Nanobody mutations against an alphaproteobacterial PilZ domain-containing protein

The target is a PilZ domain-containing protein from Alphaproteobacteria, possibly a single domain of it: MIKQARPGNYEMRHASRLPVSLVVTAEHRRLGEIKLNIRNISAQGFMVQGGLDLQRGERLEVHLPIVGRMDALLVWSHDGRTGFQLERVMRDEDLRRLVRQFQDEPCIRDH
The starting nanobody, numbered sequentially like the target: QVQLQESGGGLVQAGGSLRLSCAASGNISSLNLMGWYRQAPGKEREFVAAIDSDGGAYYADSVKGRFTISRDNAKNTVYLQMNSLKPEDTAVYYCASNVLRYWGQGTQVTVSS

This is the structural model for those sequences.
């Protein structure tokens, strides 16, 4: 079955993005090692809070907990937020474990 | 490892249409993202379009509204329908799985005025 592309604003898609609070390292060919503050994630992609010196179409290798190293493509950037799509679809079990461990909760600090 | 095979390039008059195809094989069972890049003579390779496994499409501003990316998951093939072609679209078009990791050999698209 041919799956046609859906036009329109990427941010308005009905994605199964789940809230997380997760800081990871990633590698970029030009920028070297950088940190990403991931604020939501799905089996196919994630959103990062904070500006990056990167353009649409650029690739990162991200180090995700549970999953390991994964390539991601920058697909949009605006308002200090950046969206990425993963090269490969994450297994549902891995996503559930990752979200459960890193859920976006307001007061999760001890102390 | 992923192997990519492109086809469908050629010569077309301005205002015309072409459809590019890219078949993927190898370690592709969980592959999410496939796309197209292009490189015109004397220019850097640039992003054109990408599609994810849910059918979400992403386009460079220069092609939005004229190009449509689509995907046949049963055949592991991605298509780029290029309409309203302009001389500025003349380039070698590369299929890619992730922009820098796996590339096809490229297919020439030439748009004459």
């Amino acid at each position: 079955m041919i799956k046609q592309a859906r036009p329109g604003n990427y941010e308005m898609r009905h994605a199964s993005r789940l809230p997380v609070s997760l800081v990871v390292t990633a590698e970029h060919r030009r920028l070297g090692e950088i940190k990403l503050n991931i604020r939501n994630i799905s089996a196919q992609g994630f959103m990062v809070q904070g500006g990056l010196d990167l353009q649409r179409g650029e690739r990162l290798e991200v180090h995700l907990p549970i999953v390991g190293r994964m390539d991601a493509l920058l697909v949009w950037s605006h308002d200090g937020r950046t969206g990425f799509q993963l090269e490969r679809v994450m297994r549902d079990e891995d996503l559930r474990r990752l979200v459960r461990q890193f859920q976006d909760e307001p007061c999760i600090r001890d102390h | 490892q992923v192997q990519l095979q492109e086809s469908g390039g050629g010569l077309v008059q301005a205002g015309g249409s072409l459809r590019l195809s890219c078949a993927a094989s190898g370690n592709i069972s969980s592959l999410n993202l496939m796309g197209w890049y292009r490189q015109a003579p004397g220019k850097e390779r640039e992003f054109v379009a990408a599609i994810d496994s849910d059918g979400g499409a992403y386009y460079a501003d220069s092609v939005k509204g004229r190009f449509t990316i689509s995907r046949d998951n049963a055949k592991n093939t991605v298509y780029l329908q290029m309409n309203s072609l302009k001389p500025e679209d003349t380039a070698v078009y590369y299929c890619a799985s992730n922009v820098l990791r796996y590339w096809g050999q490229g297919t020439q698209v030439t748009v004459s005025s």

Every structure here is computed, and every verdict on binding is inferred from those models, with nothing measured at the bench.

The first mutant changes N to R at position 32, D to H at position 54 and Y to W at position 58 of the starting nanobody. Together these are predicted to be strongly harmful, and the start remains the best design so far. Binder N32, in CDR1, hydrogen-bonds through its side chain to target Q85 and to the backbone of Q44 and L86. In CDR2, D54 bonds to target Q44, and Y58 to R13 and Q85. The mutant cannot be placed reliably on the target, so its new contacts are unknown. One likely problem is that R32 brings positive charge close to target R88.

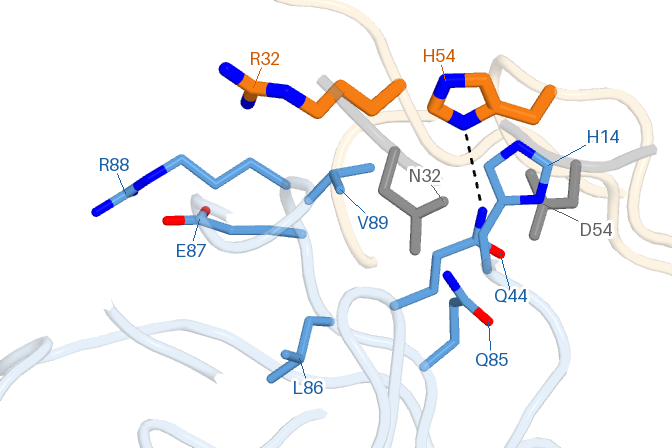
N to R at position 32 and D to H at position 54, near target Q44, Q85 and R88; old side chains are gray, new ones orange and target residues blue. Dashes in these pictures mark polar contacts in a single prediction; a bond that most other predictions lack is treated as absent in the text.

The next mutant carries Y to F at position 58, V to A at position 99 and L to T at position 100. Predicted binding is improved, and this becomes the best design so far. F58 gives up the hydrogen bonds to target R13 and Q85 but now lies against Y10, V75, W76 and Q85. In CDR3, A99 gains a backbone hydrogen bond to target R59 and touches D71 and A72, while T100 hydrogen-bonds to R59, which L100 hardly met. An aromatic ring without a hydroxyl probably suits V75 and W76, though the three mutations cannot be credited separately.

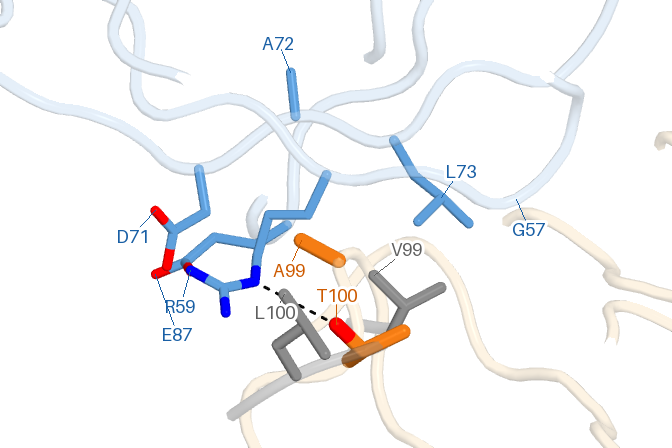
V to A at position 99 and L to T at position 100, near target R59, D71 and A72, with the old binder laid onto the new pose.

Now D goes to G at position 54, F to Y at position 58 and A to V at position 99. Predicted affinity falls, and the mutant is set aside. G54 has no side chain to hydrogen-bond with target Q44, Y58 loses contact with Y10 and W76, and V99 keeps its neighbors R59, D71, A72 and L73. The whole binder also shifts. Returning a polar hydroxyl to position 58 may be part of the cost, but the mutations were made together.

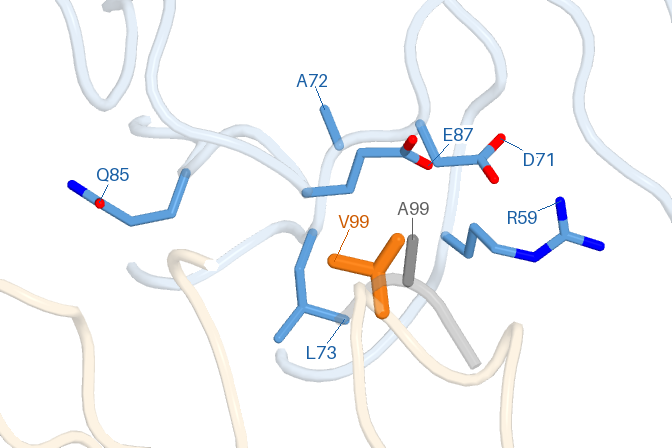
A to V at position 99, near target R59, D71, A72 and L73.

A single mutation follows, D to N at position 52 in CDR2. It is predicted to be very helpful, and the mutant becomes the best design so far. D52 hydrogen-bonds to target Y10 and Q85; N52 keeps the bond to Q85, lies against it, and lets go of Y10. The neutral amide of asparagine may simply be a better partner for the amide of Q85 than a charged carboxylate is.

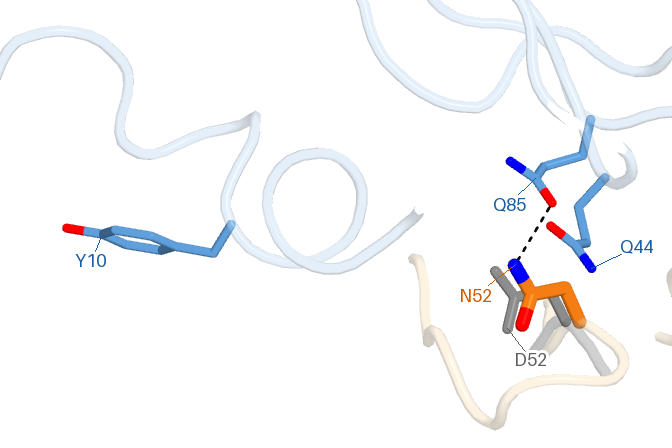
D to N at position 52, near target Y10, Q44 and Q85.

Another mutant combines L to M at position 31, A to Q at position 99 and T to V at position 100. Predicted binding is greatly reduced, so the best design so far stands. Before the change, L31 only grazes target E87, R88 and V89, A99 sits against R59, D71, A72 and L73, and T100 hydrogen-bonds to R59. Afterward the model finds no dependable placement. Valine's side chain cannot replace the threonine hydrogen bond, which may contribute.

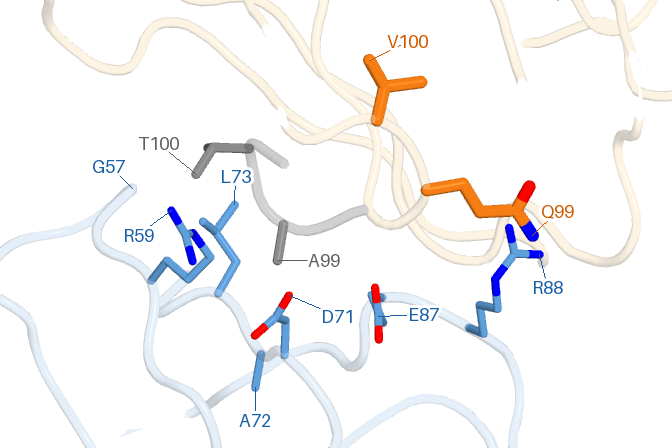
A to Q at position 99 and T to V at position 100, near target R59, D71 and A72, with the mutant laid onto the earlier design's pose.

G to D at position 56, also in CDR2, is tested alone. Predicted binding is essentially unchanged, and the mutation is not carried forward. G56 has no steady partner on the target, whereas D56 rests against Y10. That added contact seems to be worth little.

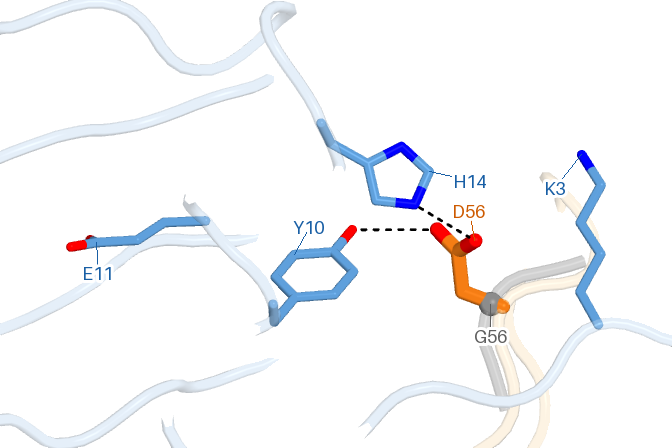
G to D at position 56, near target K3, Y10, E11 and H14.

Next come S to T at position 30, L to Y at position 33 and Y to S at position 59. The combination is predicted to be severely harmful, and it is dropped. T30 keeps the backbone pairing with target V89 and adds a hydrogen bond to R88, and S59 keeps its backbone hydrogen bond to R56. Y33 still covers L73 and Q85 and reaches L86 and E87, but nearby F58 loses W76, and A99 loses D71 and A72. The larger tyrosine may be crowding its neighbors.

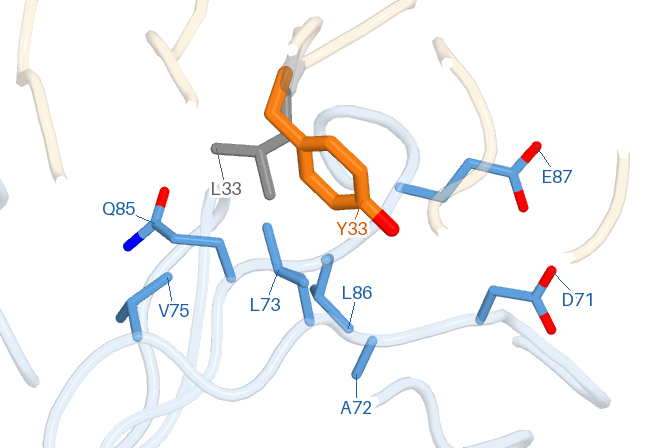
L to Y at position 33, near target L73, Q85, L86 and E87.

The same L to Y mutation at position 33 is then made by itself. Predicted affinity falls sharply, and the best design so far is kept. Y33 again touches target L73, Q85, L86 and E87, while A99 loses A72 and L73, and T100 loses its hydrogen bond to R59. This mutation is therefore enough to cause a large predicted loss, plausibly because its bulk disturbs CDR3.

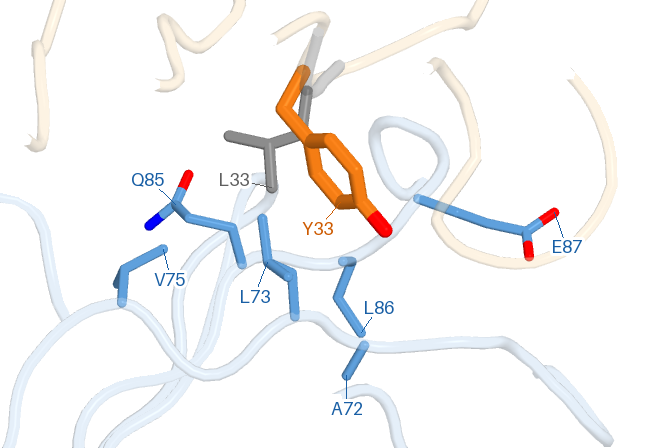
L to Y at position 33, made alone, near target A72, L73, Q85 and E87.

The next mutant has S to R at position 53, D to I at position 54 and N to G at position 98. Predicted binding is improved, and this is now the best design so far. R53 lies against target V89, and I54 against A15 and Q44, where S53 and D54 made only slight contact. G98 gives up a hydrogen bond to E87, and neighboring A99 now touches that residue. Isoleucine's greasy side chain probably suits A15, although the gain belongs to the set.

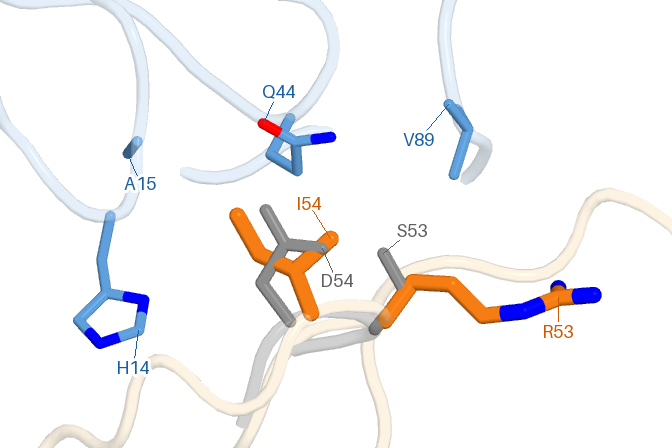
D to I at position 54 and S to R at position 53, near target A15, Q44 and V89.

N to S at position 27, L to I at position 31 and F to I at position 58 are combined next. Predicted affinity falls, and the mutant is not kept. S27 preserves the backbone hydrogen bond to target R88, and I31 remains peripheral. I58 touches M12 and V75 but loses W76 and Q85. The likeliest cause is the loss of an aromatic ring beside the tryptophan.

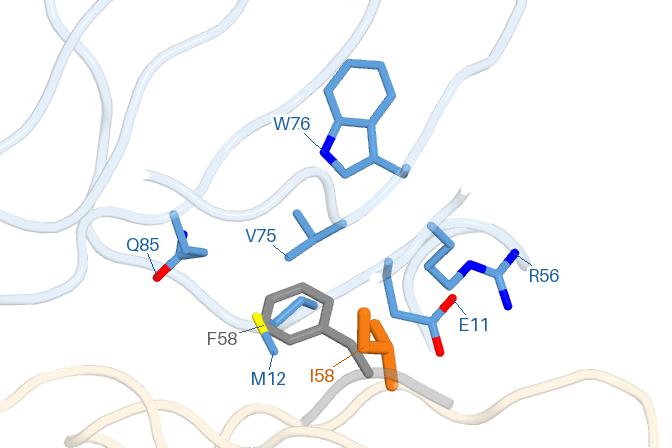
F to I at position 58, near target M12, V75, W76 and Q85.

Then L becomes F at position 31, N becomes M at position 52 and R becomes F at position 101. These are together predicted to be very harmful, and the best design so far does not change. M52 touches target Q85 and E87 but has no hydrogen bond to Q85. F101 loses R101's salt bridge with D71, F31 finds no steady partner, and the binder shifts. Replacing polar and charged groups with greasy ones probably costs those specific bonds.

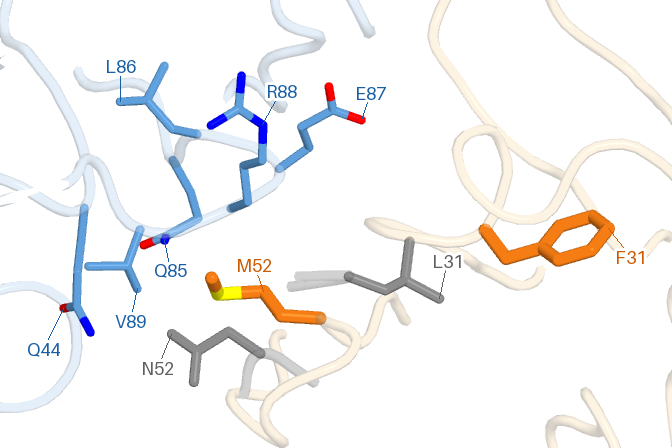
N to M at position 52 and L to F at position 31, near target Q44, Q85, E87 and V89.

L to S at position 33, F to L at position 58 and A to R at position 99 make up the next mutant. Predicted binding is drastically reduced, and the mutant is rejected. In the best design so far, L33 covers target L73 and Q85, F58 covers V75, W76 and Q85, and A99 fits against D71, A72, L73 and E87. No trustworthy arrangement emerges for the replacements. Small, polar serine is a poor substitute for leucine beside L73, which may be one factor.

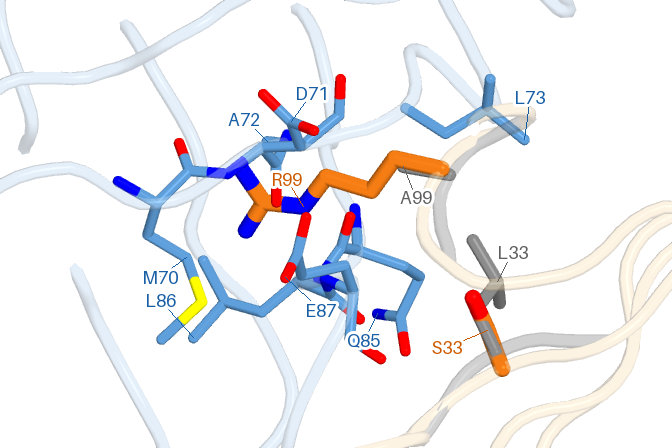
A to R at position 99 and L to S at position 33, near target D71, A72, L73 and Q85, with the mutant laid onto the earlier design's pose.

A to V at position 99 is now made on its own. It is predicted to be harmful, and alanine stays. V99 keeps every target contact of A99 and adds R59, while I54 gains M12. The contacts do not explain the loss; the extra bulk may fit less comfortably.

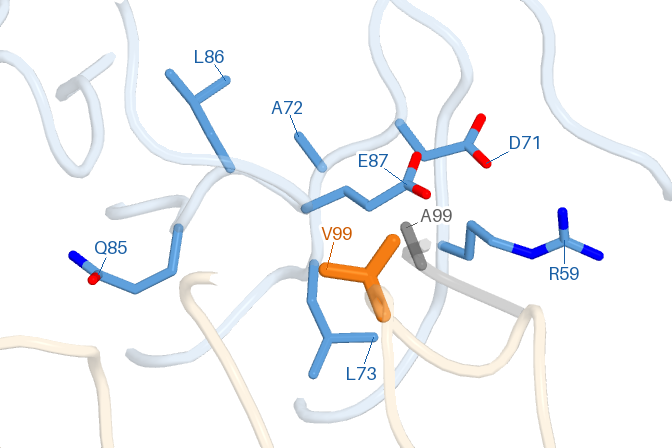
A to V at position 99, made alone, near target R59, D71, A72, L73 and E87.

Another single mutation is G to Y at position 98 in CDR3. Predicted affinity falls steeply, and glycine is retained. G98 only brushes target D71 and E87, while Y98 lies against L73 and E87, and A99 loses A72. The large ring may push its small neighbor out of place.

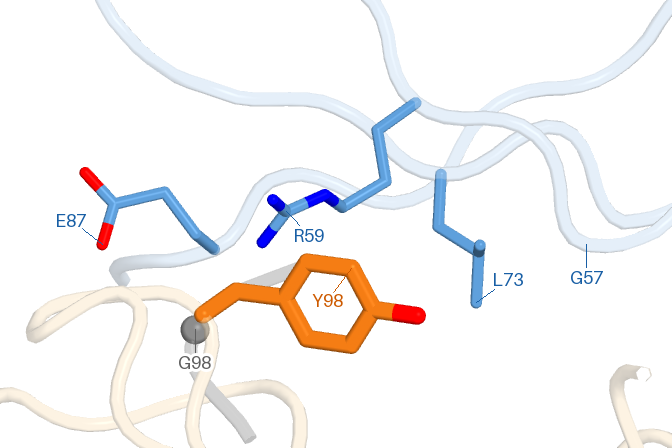
G to Y at position 98, near target R59, L73 and E87.

G to N at position 98, A to W at position 99 and T to E at position 100 are tried together. The result is a large drop in predicted binding, and the mutant is discarded. N98 touches target E87, W99 loses D71, and E100 forms a salt bridge with R29, while framework Y37 loses its packing on G57. A new salt bridge evidently does not rescue the model, perhaps because tryptophan is too big for alanine's place.

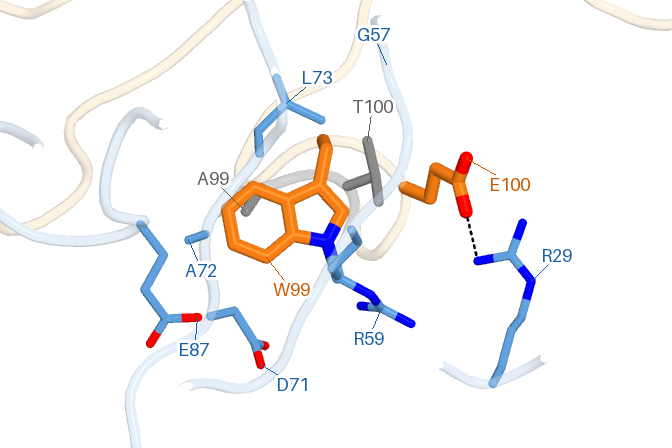
A to W at position 99 and T to E at position 100, near target R29, D71, A72 and L73.

The following mutant has R to F at position 53, Y to Q at position 59 and R to Q at position 101. Predicted binding is reduced, and the best design so far remains in place. F53 still touches target V89, and Q59 still uses its backbone to reach R56. Q101, however, loses the salt bridge with D71 and only skims E87. Loss of that charge pairing is the most visible candidate for the decline.

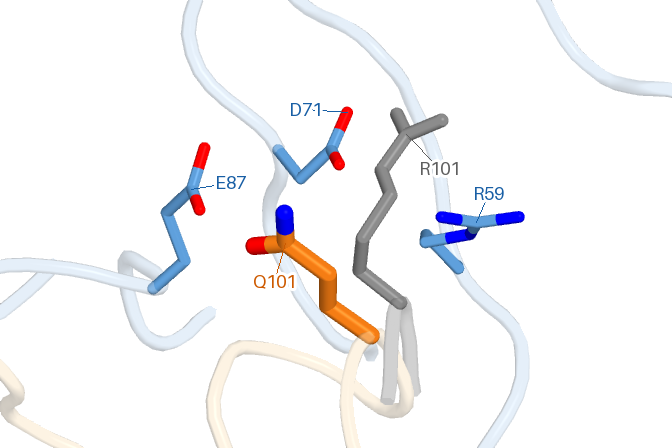
R to Q at position 101, near target R59, D71 and E87.

Finally, N goes to E at position 27, G to R at position 98 and T to E at position 100. The trio is predicted to be highly harmful, and it is not adopted. E27 loses the backbone hydrogen bond to target R88, R98 touches E87 but sits near R88, and E100 makes only faint contact. N32 and I54 also lose Q44. Repulsion between R98 and R88 may contribute.

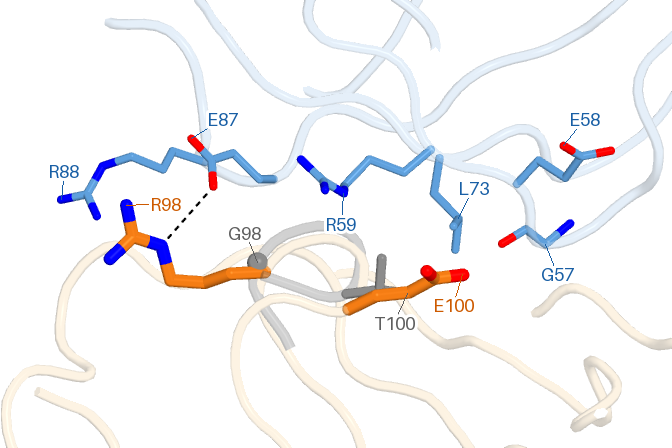
T to E at position 100 and G to R at position 98, near target E58, R59, E87 and R88.

The best design overall is therefore the mutant that introduced R53, I54 and G98, which also carries N52, F58, A99 and T100 from earlier rounds. Its predicted binding is far better than that of the start.

The final nanobody: QVQLQESGGGLVQAGGSLRLSCAASGNISSLNLMGWYRQAPGKEREFVAAINRIGGAFYADSVKGRFTISRDNAKNTVYLQMNSLKPEDTAVYYCASGATRYWGQGTQVTVSS

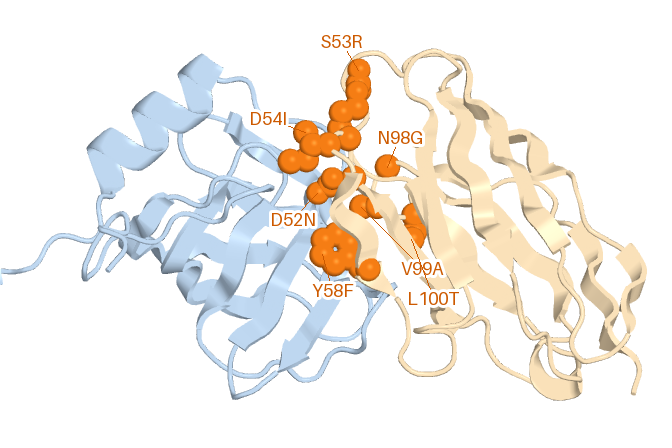
The whole final complex, with the target in pale blue, the binder in pale orange and the side chains that differ from the start as orange spheres.

What the predictions favor for this target is a binder that joins a snug nonpolar patch to a few well-placed polar bonds. The clearest lessons come from single mutations. Position 52 favors neutral asparagine, hydrogen-bonded to target Q85, over aspartate. Position 33 favors leucine against L73 and Q85, and tyrosine there is costly. Position 99 favors small alanine beside D71, A72 and L73, since even valine is worse. Position 98 favors glycine over tyrosine; asparagine and arginine also appear only in poor mutants there.

Other lessons are less certain because mutations were combined. Position 58 seems to want phenylalanine against V75 and W76, position 54 a greasy isoleucine near A15 and Q44, and position 100 threonine rather than valine or glutamate. R53 belongs to the best design, but its own contribution is unknown. R101 is probably worth keeping for its salt bridge with D71, as is N32 for its hydrogen bonds around Q44 and L86. Position 56 tolerates aspartate without benefit. Above all, the predictions advise against bulk in CDR3 at positions 98 and 99, and against added positive charge near target R88. They also show that gaining a contact is no guarantee of better predicted binding.